Biochemist: The target is a RelE/StbE family mRNA interferase toxin from Candidatus Collierbacteria: MKITLSSKAERQYKSLGKAVQIITTKRIRDLGNGERIQEKKLSGYKDIFRTRVGDYRLVYKKTSTEVFIVLIGHRREIYRLLKDLF

The starting binder is a nanobody, numbered sequentially rather than by an antibody scheme: DVQLVESGGGLVQPGGSLRLSCAASGRTSSTNAYGWFRQAPGKAREFVVAITSSGITKDAVSLEGRFTISRDNAKNTVYLQINSLRPEDTAVYYCASSQITSRGLLGFEGIYSYWGQGTLVTVSS

Co-folded model of the target and the binder:
Amino acid sequence: MKITLSSKAERQYKSLGKAVQIITTKRIRDLGNGERIQEKKLSGYKDIFRTRVGDYRLVYKKTSTEVFIVLIGHRREIYRLLKDLF
Amino acid sequence: DVQLVESGGGLVQPGGSLRLSCAASGRTSSTNAYGWFRQAPGKAREFVVAITSSGITKDAVSLEGRFTISRDNAKNTVYLQINSLRPEDTAVYYCASSQITSRGLLGFEGIYSYWGQGTLVTVSS
């Protein structure tokens, strides 16, 4: 699958500590490979999902051919960040 | 997995040109970007240029457009054309691949999961 990040998610990825970047990159790769991951559909948003990366959350949309990373953020702030986008 | 093999390195004179090749094999259908990086002795590895599966390119601004990436999909091969070679271009050049095509991250080595062993380019008179 093709994997892209929003402009905000790109900045968020670059700001992560290196250990978190490694785990986040692996999780993103697993999504692109169609690997089974623990994910939750976000209520109130059409086709938006999230999964855990330590204390961080990866928020994304996916189709049969693409994964779009919307946000990467700390679990305490992720829903505020999501509301600010929509 | 993806295997990457670089070739075409060697000794060249300043002002010359060189074309490097990166042959990709294995599960290449999952590759969405290829990048070239280089590492001079005693320095950190740095981004040179990248290309996405859709043909979008990004190059390092400091290299002044002297480095051009292209790909041949039929051969699963990516090329690096280096023009107006300078002694500071002396380095080991690495090919890398990623499933990520995000423009803002193409220069970030952390997104590249597969790397070749490198090919040495030496620029001296």

Where do they meet?

Structural biologist: Mainly at the binder's CDR3 loop, which includes positions 99 to 113. All structures and effects here are computed predictions, plausible but untested. Binder Thr101 pairs backbones with target strand residue Ile3, while Ile100 rests against target Ile3 and Ile28. Binder Ser102, Gly104, Leu105 and Phe108 cover a helical patch including target Glu10, Tyr13 and Lys14. Binder Gln99 and Ser113 hydrogen-bond to target Asn33 and Arg29, respectively.

Biochemist: How does I100L/R103V change predicted affinity?

Structural biologist: It probably lowers it sharply. In the parent, Ile100 fits against two target isoleucines and Arg103 only grazes target Glu10. The variant has no reliable binding geometry, so either mutation could be responsible.

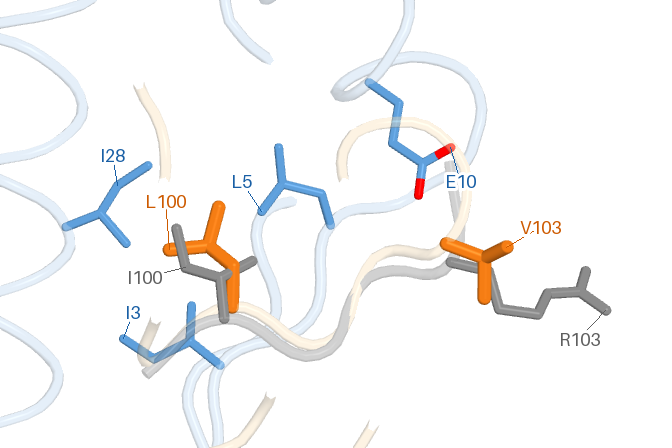
I100L/R103V near target Ile3, Glu10 and Ile28, with old side chains gray, new ones orange and target residues blue. In every panel, a dashed line is a polar contact in that particular model; the text counts only contacts that most of the models share.

Biochemist: Would I100V/S102E/I111Y be expected to bind less well than the parent?

Structural biologist: Yes, far weaker binding is predicted, with no dependable placement. Valine shortens Ile100, and tyrosine enlarges Ile111 beside target Thr25. Ser102 hydrogen-bonds to target Glu10, which might repel a glutamate.

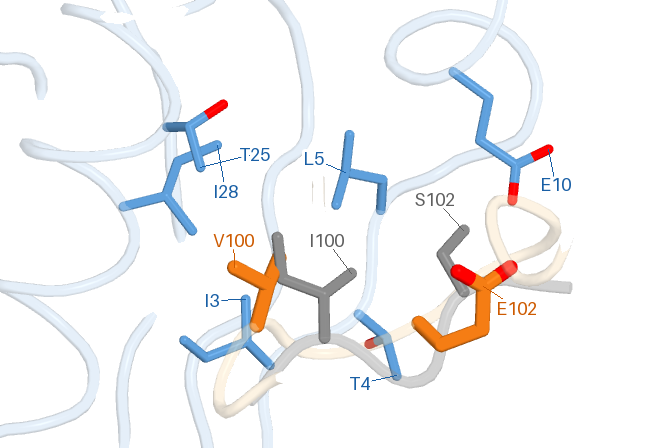
I100V/S102E overlaid on the parent's pose, near target Ile3, Leu5, Glu10 and Ile28.

Biochemist: Would I100L/G104S/I111V bind any differently from the parent?

Structural biologist: Yes, it is predicted to bind more weakly. Leu100 keeps target Ile3 but loses Ile28, suggesting that branching matters. Gly104's backbone bonds to target Glu10 and Lys14, whereas serine bonds only to Glu10. Val111 still skims target Thr25, and Ser113 touches target Arg29 without its hydrogen bond.

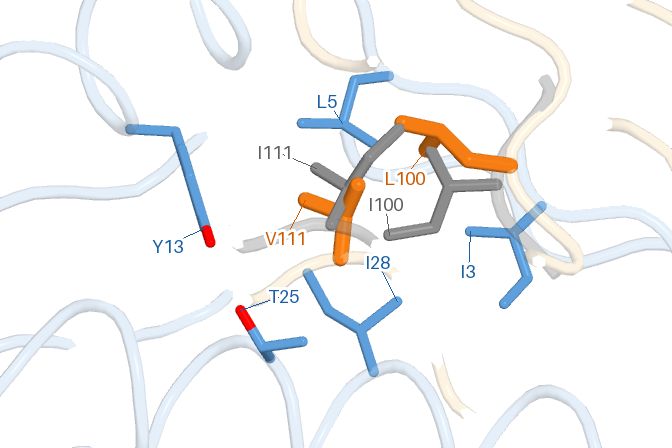
I100L/I111V near target Ile3, Thr25 and Ile28.

Biochemist: Does S113E make the binder stick better?

Structural biologist: Yes, predicted binding improves, and this becomes the parent. Serine's hydrogen bond to target Arg29 gives way to glutamate packing against that arginine. Opposite charges plausibly help, although no salt bridge appears.

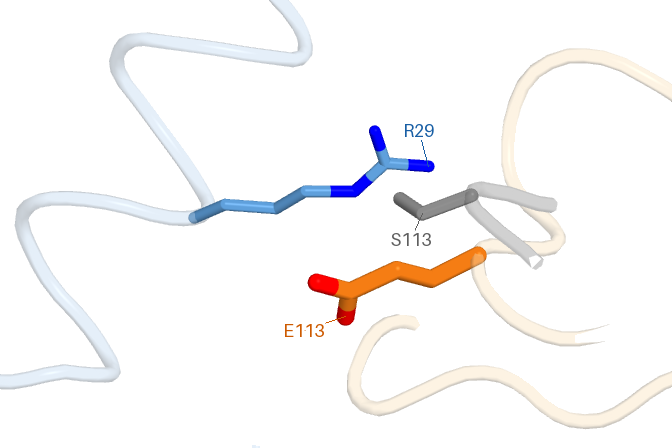
S113E beside target Arg29.

Biochemist: What does T101F/G104S do to modelled affinity?

Structural biologist: It probably lowers it greatly. In this parent, Thr101 pairs backbones with target Ile3 and Leu5; phenylalanine keeps only Ile3. Ser104 again misses target Lys14, and binder Asn32, Ser102 and Ile111 also lose contacts, suggesting a wider loosening.

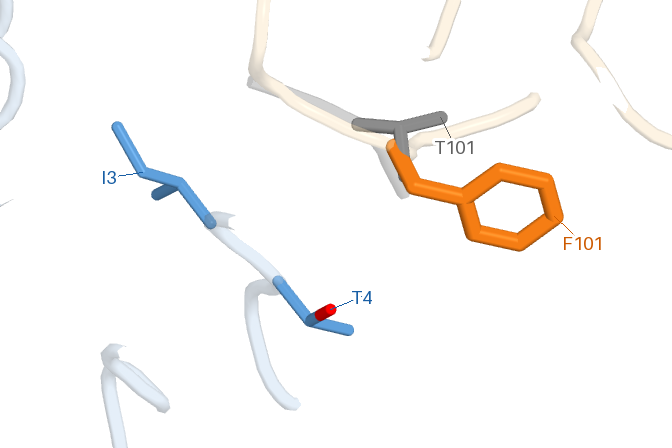
T101F beside target Ile3 and Thr4.

Biochemist: Should Q99Y/S102T/G110H bind less well than the parent?

Structural biologist: Yes, much weaker binding is expected. The parent's Gln99 bonds to target Met1, Ile3 and Asn33, Ser102 to target Glu10, and Gly110's backbone to target Arg29. Larger side chains might crowd these bonds, but the variant's placement is too uncertain to tell.

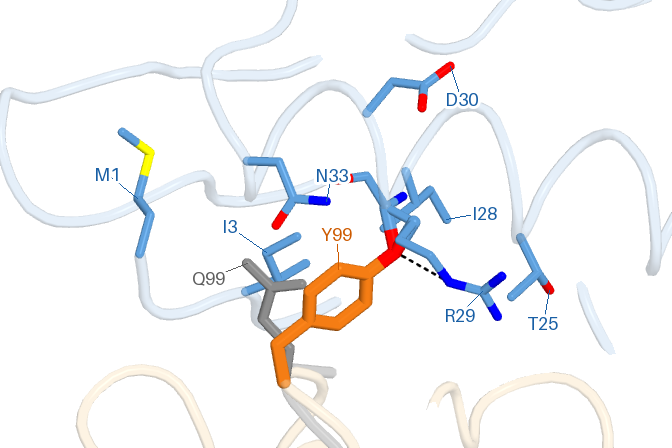
Q99Y near target Met1, Ile3, Arg29 and Asn33.

Biochemist: Would I111Q alter binding?

Structural biologist: Yes, it is predicted to bind far more weakly, with no convincing complex. Ile111 bonds to target Arg29 through its backbone, which glutamine could also do, so that contact doesn't explain the loss. Perhaps the hydrophobic side chain supports the loop's shape.

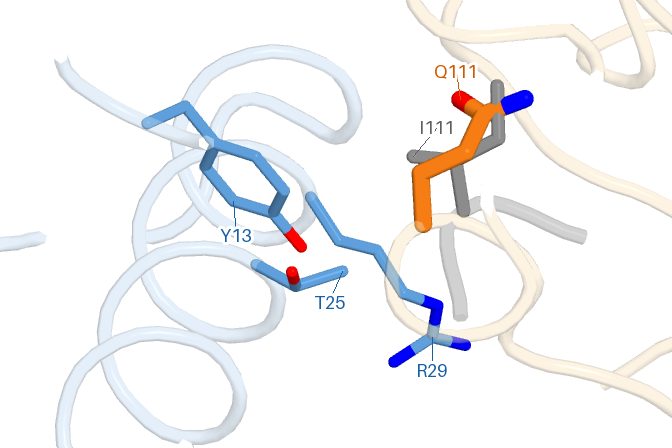
I111Q near target Tyr13, Thr25 and Arg29.

Biochemist: Does Q99Y alone improve the grip?

Structural biologist: No, modelled binding worsens. Tyrosine leans on target Arg29 and gives up glutamine's bonds to target Met1, Ile3 and Asn33. Ile100 also loses target Ile3. New bonds from other binder residues to the target's backbone apparently cannot compensate.

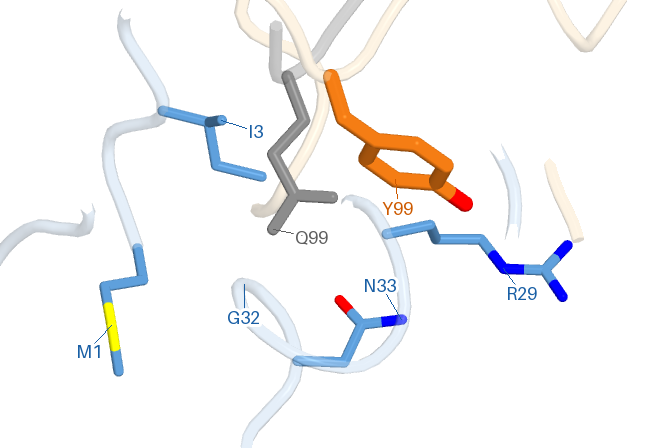
Q99Y among target Met1, Ile3, Arg29, Gly32 and Asn33.

Biochemist: How does S29D/S30R/G104N affect computed affinity?

Structural biologist: It probably falls steeply, and no trustworthy arrangement emerges. Binder Ser29 and Ser30, in CDR1, only brush the target's N-terminus. Gly104 holds its backbone against target Glu10 and Lys14, where a side chain may fit poorly, though the new charges could also matter.

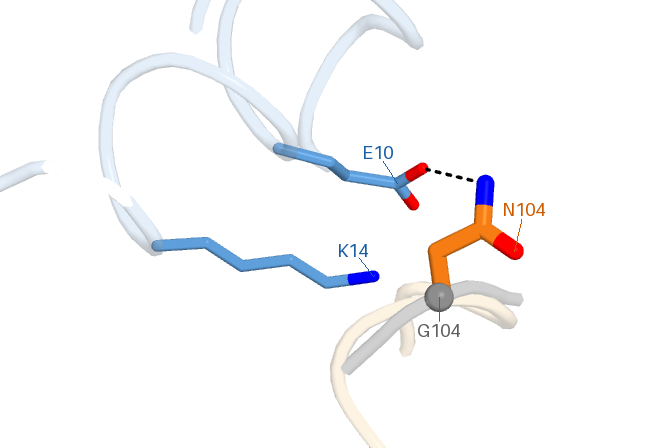
G104N beside target Glu10 and Lys14.

Biochemist: Would Q99N/I100F/G110N be expected to weaken binding?

Structural biologist: No, comparable binding is expected, so the parent stays. The shorter Asn99 retains target Ile3 and Asn33 but loses Met1. Phe100 adds target Leu5 and Thr25, and Asn110 keeps the backbone bond to target Arg29. Thr101 gains strand contacts, but it and Ser102 release target Leu5, so gains and losses may cancel.

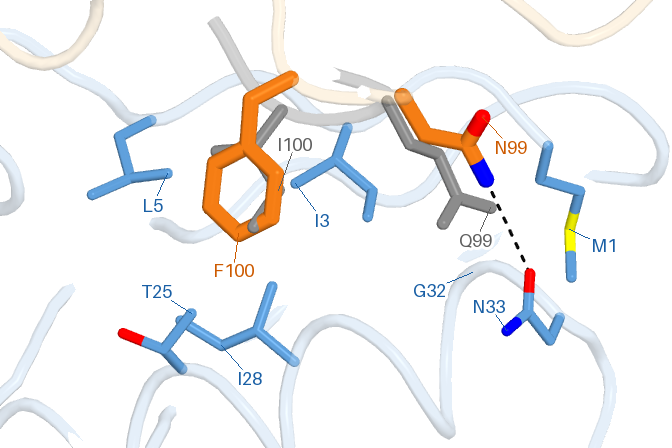
Q99N/I100F near target Ile3, Leu5, Thr25, Ile28 and Asn33.

Biochemist: Would F108K/G110D bind any differently?

Structural biologist: Essentially no differently in the prediction, and it isn't kept. Phe108 lies against target Lys14, whereas Lys108 lies against target Tyr13. Asp110 preserves the bond to target Arg29, presumably because it requires only backbone.

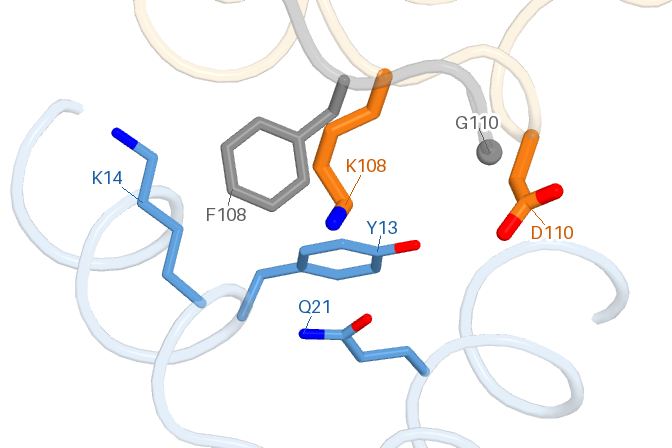
F108K/G110D near target Tyr13, Lys14 and Gln21.

Biochemist: Does N32S/T101D/L105I make it stick better?

Structural biologist: Yes, computed binding improves, and all three carry forward. Asp101 gives up backbone pairing with target Leu5 but forms a salt bridge with target Lys2, from which binder residue 32 largely withdraws. Ile105 keeps leucine's contacts and adds target Leu5. Ser102's hydrogen bond moves from target Glu10 to Leu5's backbone. Charge pairing and fuller packing may both contribute; neither is isolated.

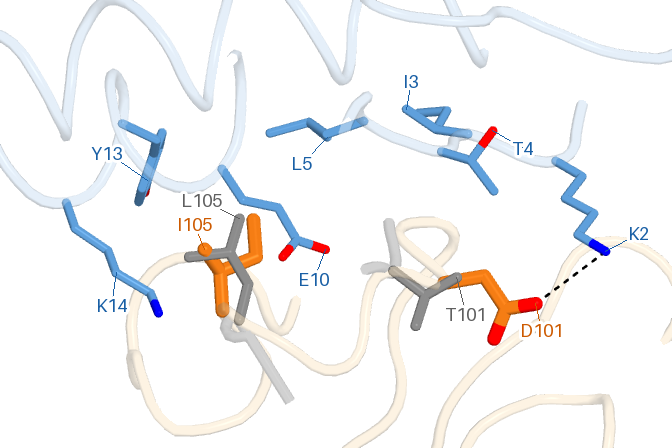
T101D/L105I near target Lys2, Leu5, Glu10, Tyr13 and Lys14.

Biochemist: How does F108N/G110I change predicted affinity?

Structural biologist: It probably raises it, making this the parent. Asn108 trades phenylalanine's packing against target Tyr13 and Lys14 for a hydrogen bond to target Gln21. Ile110 keeps the backbone bond to target Arg29 and lies across target Lys18, Gln21, Ile22 and Thr25. Covering helical surface that glycine cannot reach may help, as may the new bond.

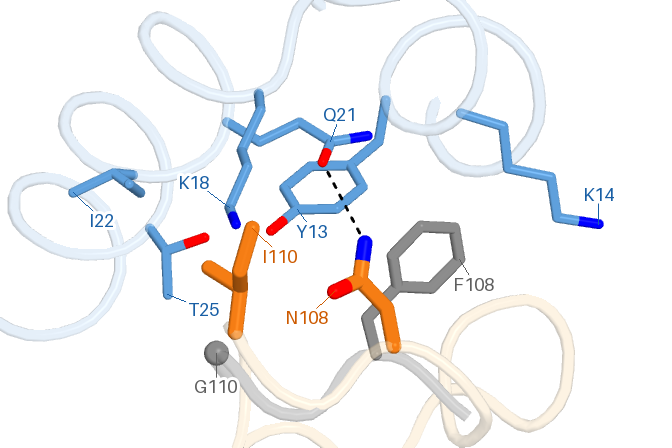
F108N/G110I near target Lys18, Gln21, Ile22 and Thr25.

Biochemist: Would D101E/I110M be expected to bind less well?

Structural biologist: Yes, much weaker binding is predicted. Glu101 retains the salt bridge with target Lys2, but Met110 loses target Lys18 and Thr25, and Asn108 loses its bond to target Gln21. Flexible methionine may fit less snugly than branched isoleucine, though the longer acid could contribute.

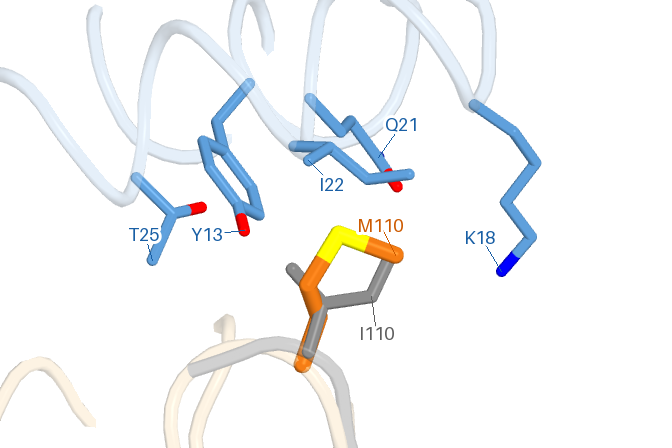
I110M near target Lys18, Gln21, Ile22 and Thr25.

Biochemist: Would I105F make any difference?

Structural biologist: Yes, predicted binding is far weaker, without a credible docked structure. Ile105 nestles among target Leu5, Glu10, Tyr13 and Lys14. That space accepts leucine or isoleucine, but may be too tight for an aromatic ring.

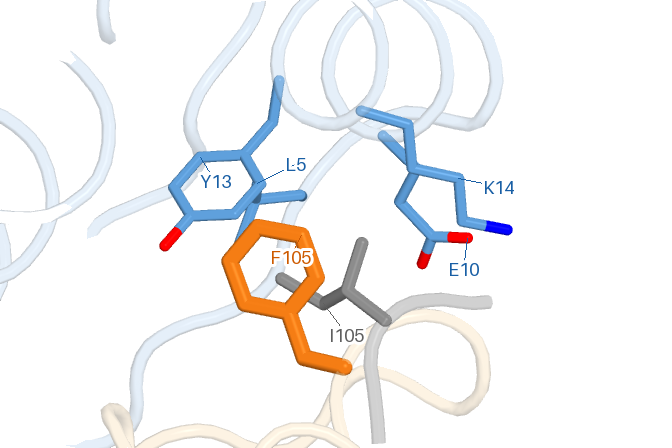
I105F among target Leu5, Glu10, Tyr13 and Lys14.

Biochemist: Does I100Q/D101L strengthen binding?

Structural biologist: No, it makes predicted binding much worse. Glutamine brings a polar group to target Ile3 and Ile28, while leucine removes the charge paired with target Lys2. Both seem mismatched, but the variant cannot be placed reliably.

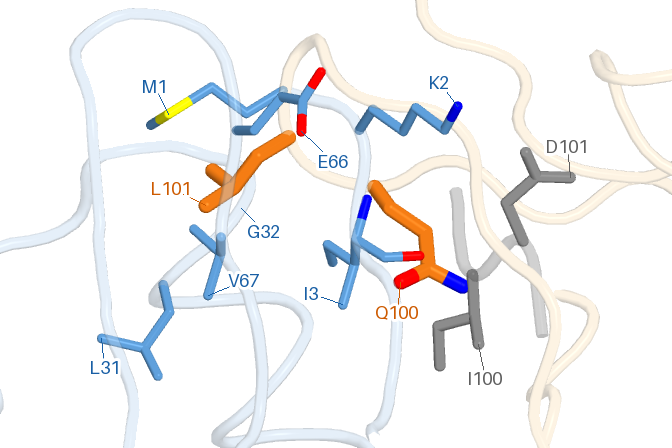
I100Q/D101L overlaid on the parent's pose, near target Met1, Lys2 and Ile3.

Biochemist: What does Y112F/E113Y do to modelled affinity?

Structural biologist: It probably reduces it severely. Tyr112's backbone and Glu113 both engage target Arg29. The mutations remove a hydroxyl and replace an acid with a bulky ring. Losing the charge might matter, but the new contacts are uncertain.

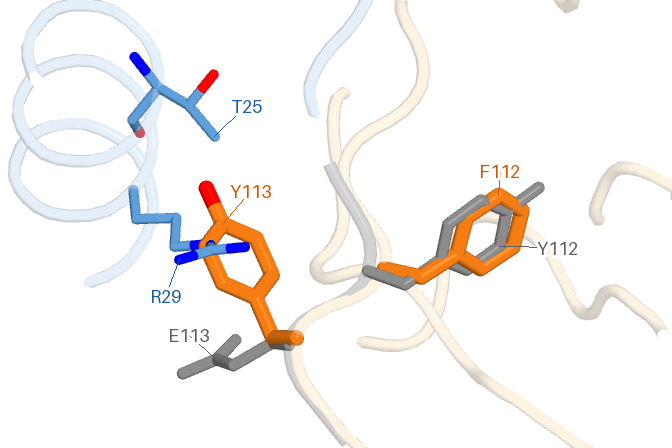
Y112F/E113Y overlaid on the parent's pose, near target Thr25 and Arg29.

Biochemist: Which design comes out best?

Structural biologist: The one carrying N32S/T101D/L105I/F108N/G110I/S113E. Its interface is confidently modelled, and its predicted binding is far better than the starting design's.

Its sequence is: DVQLVESGGGLVQPGGSLRLSCAASGRTSSTSAYGWFRQAPGKAREFVVAITSSGITKDAVSLEGRFTISRDNAKNTVYLQINSLRPEDTAVYYCASSQIDSRGILGNEIIYEYWGQGTLVTVSS

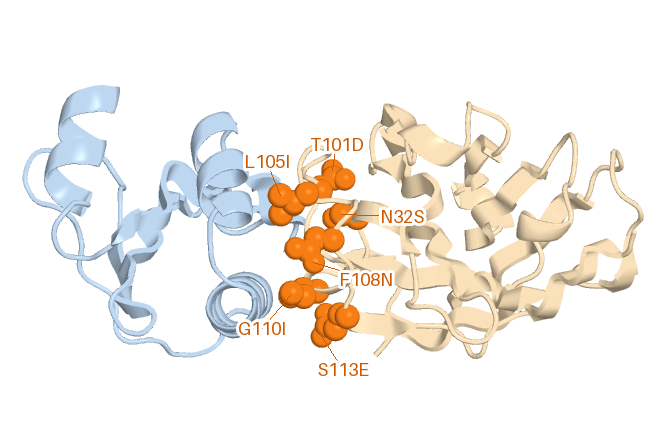
The final complex, with the target pale blue, the binder pale orange and mutated side chains as orange spheres.

Biochemist: So what does this target want from a binder?

Structural biologist: The predictions favor a CDR3 that pairs with the target's first strand and covers the neighboring helices. Along the strand, they favor an amide at binder position 99, a hydrophobic residue such as isoleucine at 100, and aspartate at 101 facing target Lys2. Against the helices, they favor serine at 102, glycine at 104, and isoleucines at 105, 110 and 111, with asparagine at the more tolerant 108. Target Arg29 takes backbone bonds from 110 through 112, with glutamate alongside at 113.

They argue against tyrosine at 99, phenylalanine at 105 and glutamine at 111. Less certainly, since these come with other mutations, they disfavor a polar residue at 100, large hydrophobic residues at 101, and added bulk at 102 or 104.